# Mutating a nanobody against an archaeal DUF86 protein

The surface this nanobody covers is mostly helical, a patch where charged side chains mingle with leucines, isoleucines and a methionine. It belongs to our target, a DUF86 domain-containing protein from a Thermoprotei archaeon.

The target sequence: MGVLTSLAGSVEENVKGLEKLLETRGVEGVFTDFIAYNAALHMLQTCVQALIDMAFRVLSSLGEKPPDSYGEAAEALFRLGVLCRESRDKLKSMIGFRNILIHRYLELDHELLREILADKKFRDALKIAKEILEYAYQNGIDP

The starting nanobody: EVQLVESGGGVVQPGGSLRLSCVASRIIRNLDYAAWYRQTPGNQRDWLATILIAGWAAYADSVKGRFTVSRDNAKNTVYLQMNSLRPEDTALYYCRDLERDYWGQGTLVTVSS

Predicted starting complex, target first:
């Protein structure tokens, strides 16, 4: 099993974990339980990091210069035809969310997380991972 | 060098509407992660709304249902549509680039009879 497949498996595992958490607790239950809140944040960040790692792996395999930022990695995947425009924008939004959390904007972090959970935006990580894997398969990329 | 410019502020009666614009200079290239804040005299800036490049948006409880943030990526512009305005919405409204931590100069909104 290649590295990209393992990373995509991590995305799937954490998306399923988030869905189970929401099924058990509901969105409000996550925000009223310290353990559930931190579990949700961890699973979301793990999904985002796995996608970033997949992006860098593909770009490296194509001989691309290392991007200056995670957002530029998403742009490069779009430019090279790995991701469609919608998936590029969604990946950049996930990266933006991760970066916003690091800065601890408190109320903003809370409300943005609520939106991500309520609308299940984290499911987009599966589509992005699939697009990257399909490209890698078609182009002989998967060490 | 001006990097973010807010516009659209003015005087409006209670119950009225305004649309604010935030235009990023071409130097910024992409305003991927933007937020709106407001400030009353003697207070810190209060977060109101955030919009990410894919259109993901979040709102402070104080403005949910009344304010809508949107974007036009071709114009590198973010909007704040403010409906059902109340006197307590009177403030200086700021646009912020969350990636680069840039602020605009602000646009004044006054809600009064």
């Amino acid at each position: 099993m290649g590295v990209l497949t393992s990373l995509a498996g991590s995305v799937e595992e954490n998306v399923k974990g988030l869905e189970k958490l929401l099924e058990t607790r509901g969105v409000e239950g996550v925000f009223t339980d310290f353990i559930a809140y931190n579990a949700a944040l961890h699973m979301l960040q793990t999904c985002v990091q796995a996608l970033i790692d997949m992006a860098f792996r593909v770009l490296s395999s194509l001989g691309e210069k290392p991007p200056d930022s995670y957002g530029e990695a998403a742009e490069a995947l779009f430019r090279l035809g790995v991701l469609c425009r919608e998936s590029r924008d969604k990946l950049k939004s996930m990266i933006g969310f991760r970066n916003i959390l690091i800065h601890r904007y408190l109320e903003l972090d809370h409300e943005l997380l609520r939106e991500i959970l309520a609308d299940k935006k984290f499911r987009d990580a599966l589509k992005i991972a699939k697009e990257i894997l399909e490209y890698a398969y078609q182009n002989g990329i998967d060490p | 060098e001006v990097q973010l410019v807010e516009s659209g502020g003015g005087v409006v009666q209670p119950g009225g509407s305004l649309r604010l614009s935030c235009v990023a200079s071409r130097i910024i290239r992409n305003l991927d992660y933007a937020a709106w804040y407001r400030q009353t005299p003697g207070n810190q800036r209060d977060w109101l709304a955030t919009i990410l490049i894919a259109g993901w948006a979040a709102y402070a409880d104080s403005v949910k249902g009344r304010f809508t943030v949107s974007r036009d990526n071709a114009k590198n512009t973010v909007y704040l549509q403010m409906n059902s305005l109340r006197p307590e919405d009177t403030a200086l409204y700021y646009c912020r680039d969350l990636e680069r931590d840039y602020w605009g100069q602000g646009t004044l909104v006054t809600v009064s009879s």

All structures and binding outcomes here are computed, and none has been measured. Residues are numbered sequentially along each chain, without an antibody numbering scheme. A script chooses the mutations, and each mutant is built from and compared with the running best, initially the starting nanobody.

## 1. A57L and L98D

Do A57L and L98D together weaken predicted binding? Yes, greatly.

The binder's A57, in CDR2, only grazes target E115, while its L98, in CDR3, rests against target I100 and Y105. The mutant has no reliable docking position. Putting aspartate's charge against those largely nonpolar neighbours is a plausible cause, but the bulkier leucine at 57 could also contribute.

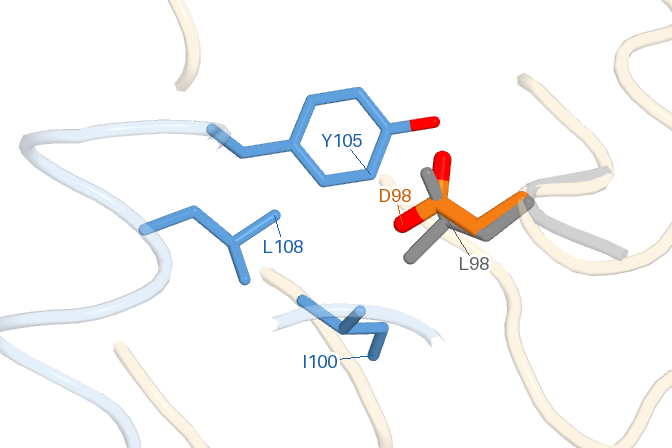
L98D overlaid on the earlier pose near target I100, Y105 and L108, with the old side chain gray, the new one orange and target residues blue. The close-ups each come from a single predicted structure, whose polar contacts are dashed; the description keeps to bonds found in a majority of the models.

## 2. Y33N and A58V

Would you expect Y33N with A58V to push affinity up or down? Down, the prediction says, and a long way.

In CDR1, the binder's Y33 lies against target K92 and G96 and hydrogen bonds to the K92 backbone. Its A58, in CDR2, meets target E111 and L112. Asparagine removes the ring and valine adds bulk, and either might explain why the model cannot place this mutant with confidence.

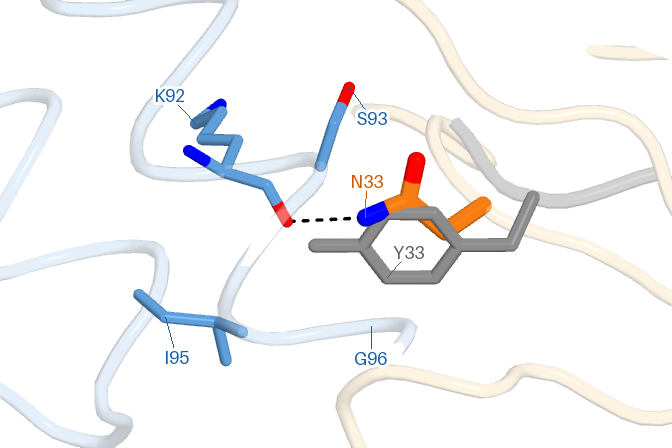
Y33N beside target K92, S93, I95 and G96.

## 3. W56E

How does W56E alter the interaction with the target? The modelled interaction is severely diminished.

The binder's W56 spreads its large ring across target S93, M94, I116 and K121. With glutamate, no convincing complex emerges. A negative charge might seem a good partner for the lysine, but it probably cannot replace a broad surface covering methionine and isoleucine.

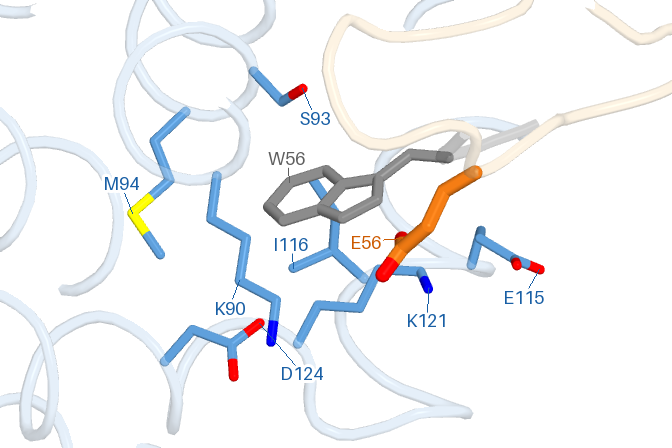
W56E overlaid on the earlier pose, with target residues including S93, M94, I116 and K121.

## 4. G55A and A58T

Is binding weaker with G55A and A58T? Yes, it is predicted to be much weaker.

The binder's G55 makes no lasting target contact, but glycine permits backbone angles that the CDR2 turn may need. At 58, threonine brings a branched, polar side chain where alanine fits against target E111 and L112. The mutant's placement is uncertain, and loop strain cannot be separated from crowding as the cause.

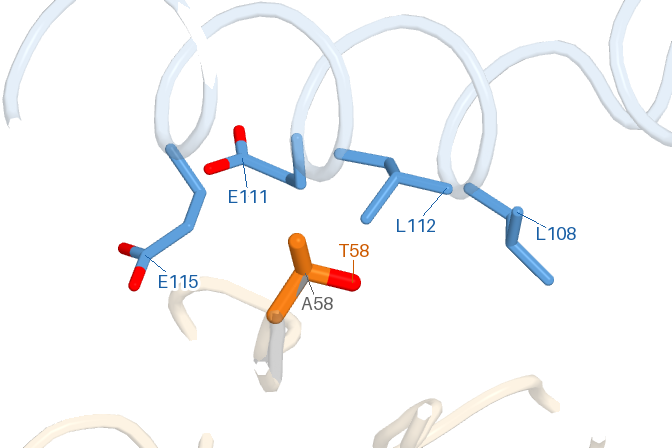
A58T overlaid on the earlier pose near target L108, E111, L112 and E115.

## 5. A54V

Which way does A54V move affinity? Sharply down, by the computed estimate.

The binder's A54 nestles against target D89 and K90, with a backbone hydrogen bond to target S93. Valine adds just two methyl groups, yet leaves no dependable pose. The likely lesson is that where a backbone comes close enough to bond with the target, there may be little room for a larger side chain.

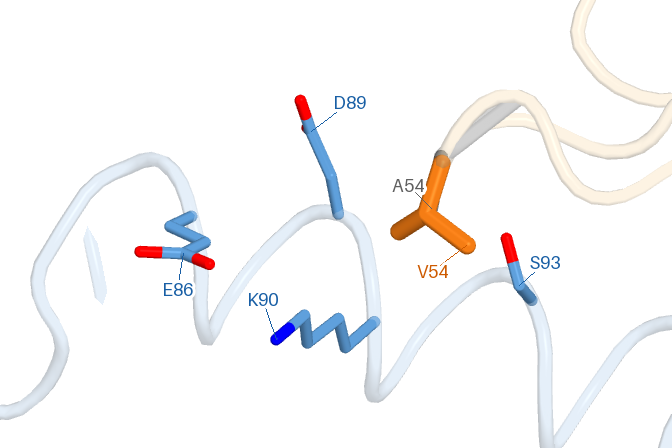
A54V overlaid on the earlier pose near target E86, D89, K90 and S93.

## 6. A57K and R96M

What do A57K and R96M do to the interaction? They are predicted to diminish it heavily.

Lysine at binder position 57 could in principle pair with target E115, which the alanine brushes. In CDR3, methionine replaces an arginine that leans on target Y105, removing a charged group well suited to aromatic rings. The model finds no trustworthy arrangement, and either mutation could be responsible.

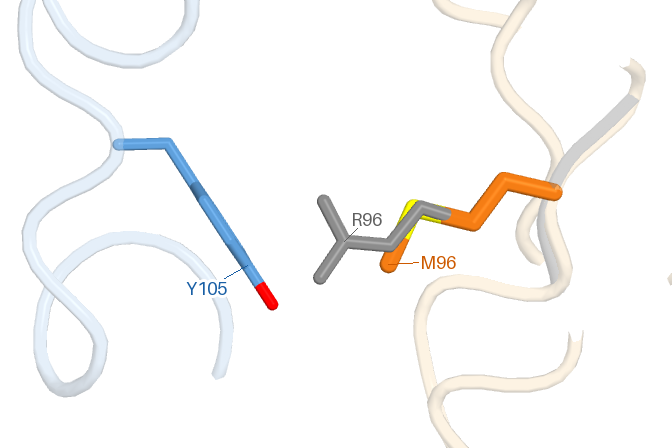
R96M overlaid on the earlier pose beside target Y105.

## 7. A54K and W56H

Does combining A54K with W56H weaken binding? Yes, the expected loss is large.

Lysine is far longer than the alanine tucked against target D89 and K90. Histidine keeps a ring at binder position 56, but a smaller, more polar one to cover target M94 and I116. The mutant does not dock convincingly. Both positions have already proved sensitive alone, so both mutations may contribute.

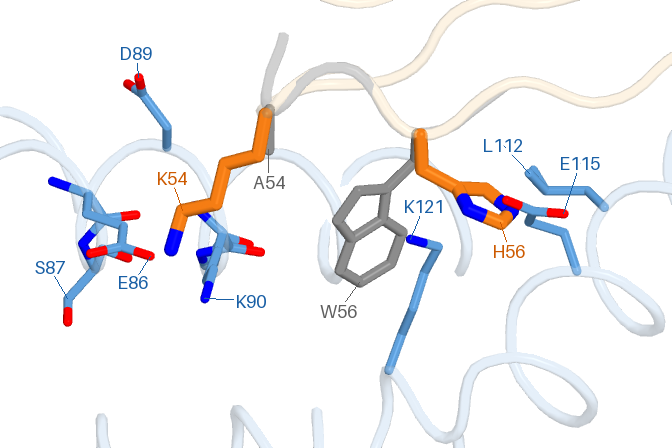
W56H and A54K overlaid on the earlier pose, with target residues including D89, K90, L112 and K121.

## 8. Y59H

What is your guess for Y59H, affinity up or down? Up, and by a large predicted margin.

At this CDR2 position, tyrosine and histidine alike only skim target E111. The new contact is elsewhere: a backbone hydrogen bond between the binder's framework residue D61 and target E107. The smaller ring may let this stretch settle more comfortably, though the contacts at 59 do not explain the gain. This mutant becomes the running best, and Y59H is carried forward.

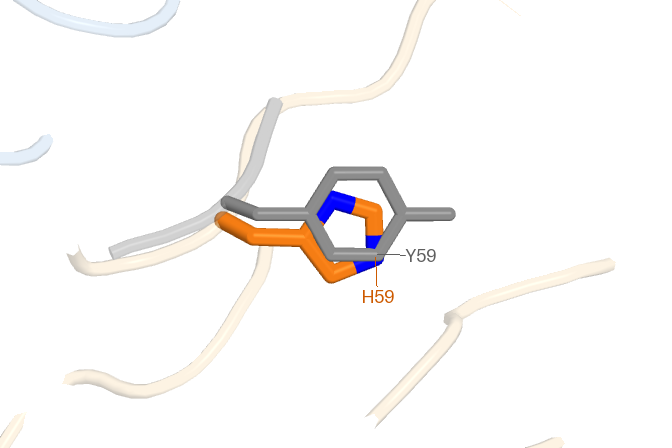
Y59H, with no target residue close enough to be drawn.

## 9. I53M and A58V

How does the interaction respond to I53M with A58V? In the model, it is greatly diminished.

The binder's I53 sits against target D89 and K92, and methionine trades its branched shape for a flexible chain. Valine again enlarges the alanine facing target E111 and L112. No credible pose results. Every mutant so far that enlarges A58 has fared badly, which suggests a tight fit, but each also carries a second mutation.

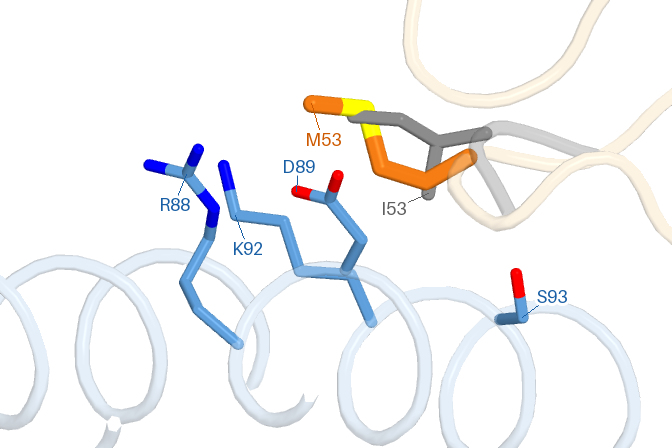
I53M among target R88, D89, K92 and S93.

## 10. I53K

Does I53K weaken binding? Yes, predicted binding is plainly weaker.

Where isoleucine touches target D89 and K92, lysine might pair with the first but be repelled by the second. In the model, the nanobody adopts a different pose, with its K53 making a backbone hydrogen bond to target E12. The original site seems to prefer a nonpolar side chain here.

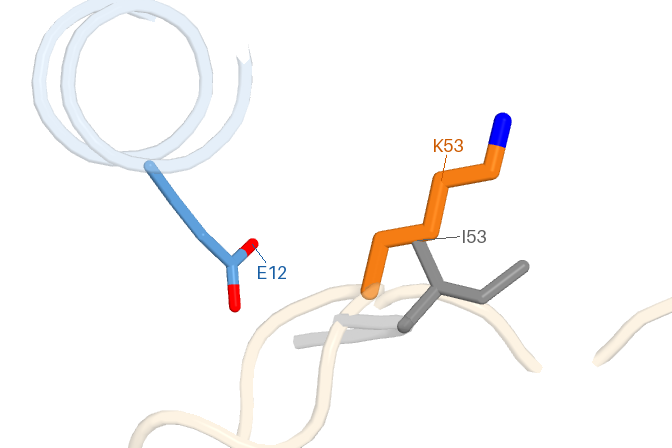
I53K near target E12, with the old binder laid onto the new pose.

## 11. D32Y

Does D32Y send affinity up or down? Steeply down, according to the prediction.

The binder's D32, in CDR1, forms a salt bridge with target K92. A tyrosine ring can lie along a lysine, but it offers no opposite charge and needs more room. The mutant has no well-defined binding position, which suggests that the charge pair helps hold CDR1 in place.

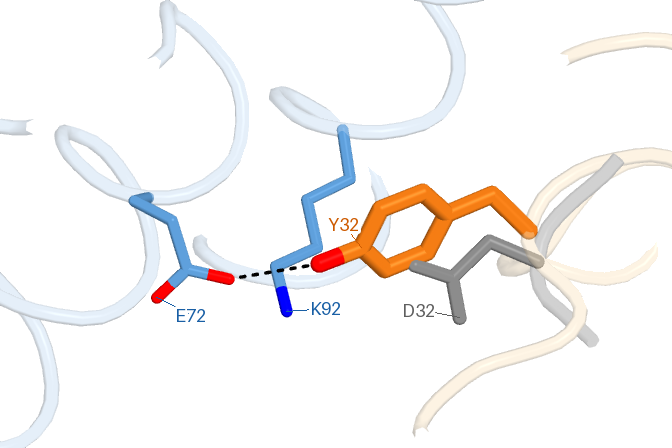
D32Y near target E72 and K92.

## 12. I53G

What effect does I53G have on the interaction? It is computed to be far weaker.

Glycine removes the side chain that meets target D89 and K92 and makes CDR2 more flexible, and the model can no longer settle on a pose. Together with the lysine result, this suggests that isoleucine's compact nonpolar bulk matters, even against charged residues, whose side chains have carbon stems to lean on.

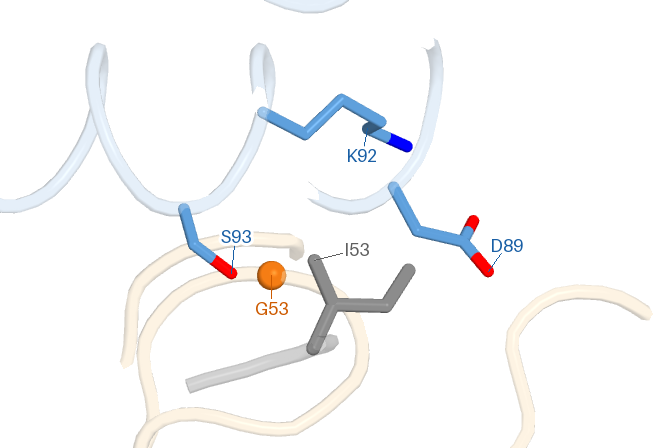
I53G beside target D89, K92 and S93.

## 13. N30S

Does N30S cost any binding strength? No, predicted binding is clearly stronger.

The binder's N30, in CDR1, has no consistent contact with the target, whereas serine lightly touches target K92. A smaller polar residue may suit the edge of the interface, although so faint a contact hardly accounts for the gain. N30S joins Y59H in the new running best.

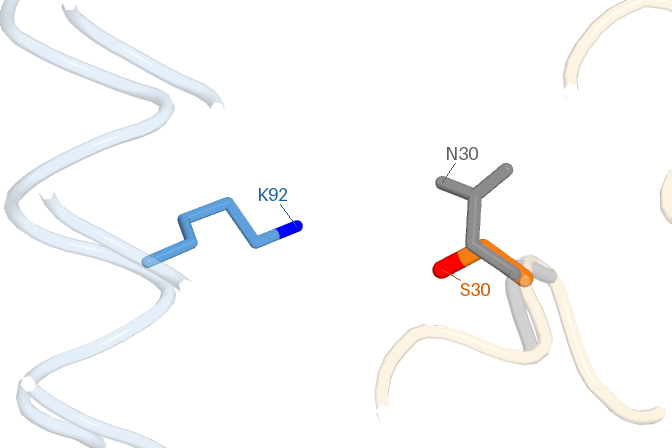
N30S near target K92.

## 14. W56S

Would you bet on affinity rising or falling with W56S? It falls a long way in the prediction.

Serine is much too small to span target S93, M94, I116 and K121 as the binder's tryptophan does, and the docking becomes unreliable. Since neutral serine fares as poorly as charged glutamate, losing the large ring is probably the common problem.

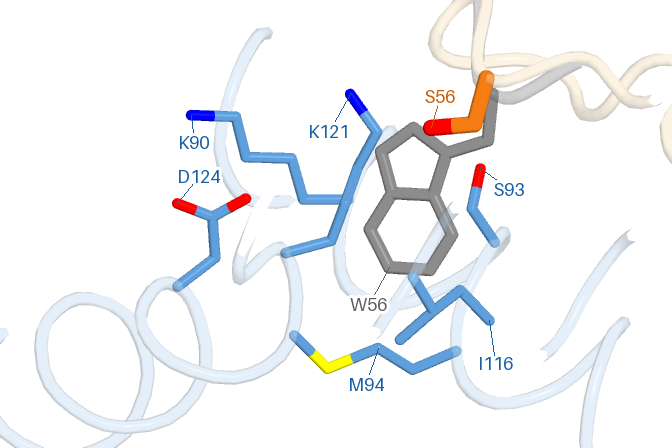
W56S overlaid on the earlier pose, with target residues including S93, M94, I116 and K121.

## 15. R29P and Y33T

How do R29P and Y33T change the interaction? The modelled interaction is clearly enhanced.

Neither arginine nor proline at binder position 29 keeps a target contact, though proline may stiffen CDR1. Threonine at 33 gives up tyrosine's contacts with target K92 and G96, hydrogen bond included, and meets target I100, a reasonable partner for its methyl group. The tyrosine is therefore dispensable in this setting. Neither mutation can be credited alone, and both enter the running best.

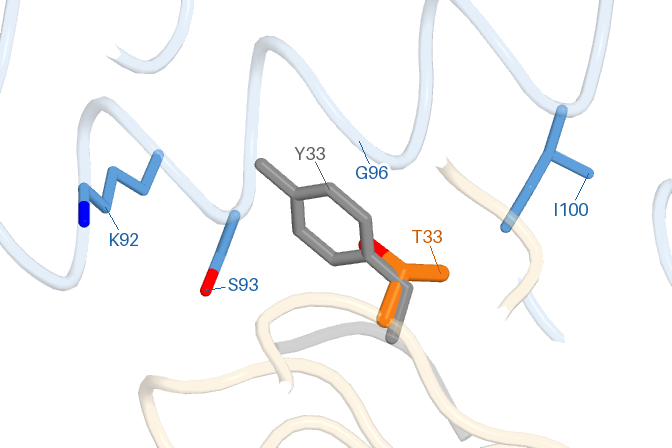
Y33T among target K92, S93, G96 and I100.

## 16. D32R

Is binding weakened by D32R? Yes, the predicted drop is large.

In the running best, the binder's D32 both rests against target K92 and forms a salt bridge with it. Arginine turns that attraction into likely repulsion, and no secure pose remains. With tyrosine also faring badly, a short acidic side chain looks like the best match.

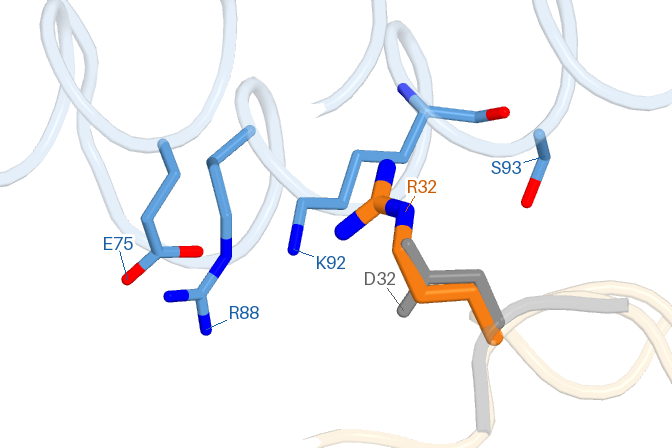
D32R overlaid on the earlier pose near target E75, R88, K92 and S93.

## What this target wants from a binder

The best design overall carries R29P, N30S, Y33T and Y59H. It has a confidently modelled interface and is predicted to bind far better than the starting nanobody.

Its sequence: EVQLVESGGGVVQPGGSLRLSCVASRIIPSLDTAAWYRQTPGNQRDWLATILIAGWAAHADSVKGRFTVSRDNAKNTVYLQMNSLRPEDTALYYCRDLERDYWGQGTLVTVSS

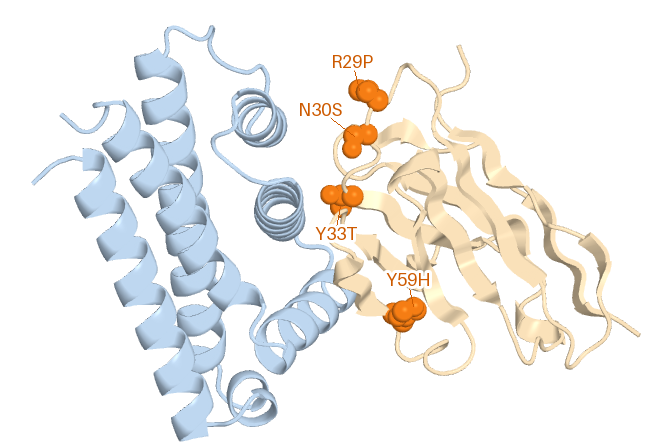
The whole final complex, with the target pale blue, the binder pale orange and side chains that differ from the start as orange spheres.

The predictions favor keeping the CDR2 core: tryptophan at 56 over target M94 and I116, isoleucine at 53 against target D89 and K92, and a small alanine at 54, whose backbone bonds to target S93. They also favor aspartate at 32, paired with target K92. Single mutations support all four choices.

Other contacts are less well tested. The binder's W47, T50, L52 and A58 together cover target L108 and L112, and its K64 forms a salt bridge with target E111. In CDR3, L98 meets target I100 and Y105, while R96 and E99 hydrogen bond to target Y105 and N99, respectively. Evidence for keeping G55, A57, A58, R96 and L98 comes only from double mutants.

The predicted gains lie around this core: histidine at 59, serine at 30, and proline at 29 together with threonine at 33. The models favor exploring such edges while avoiding a smaller residue at 56, added bulk at 54, lysine or glycine at 53, and loss of the negative charge at 32.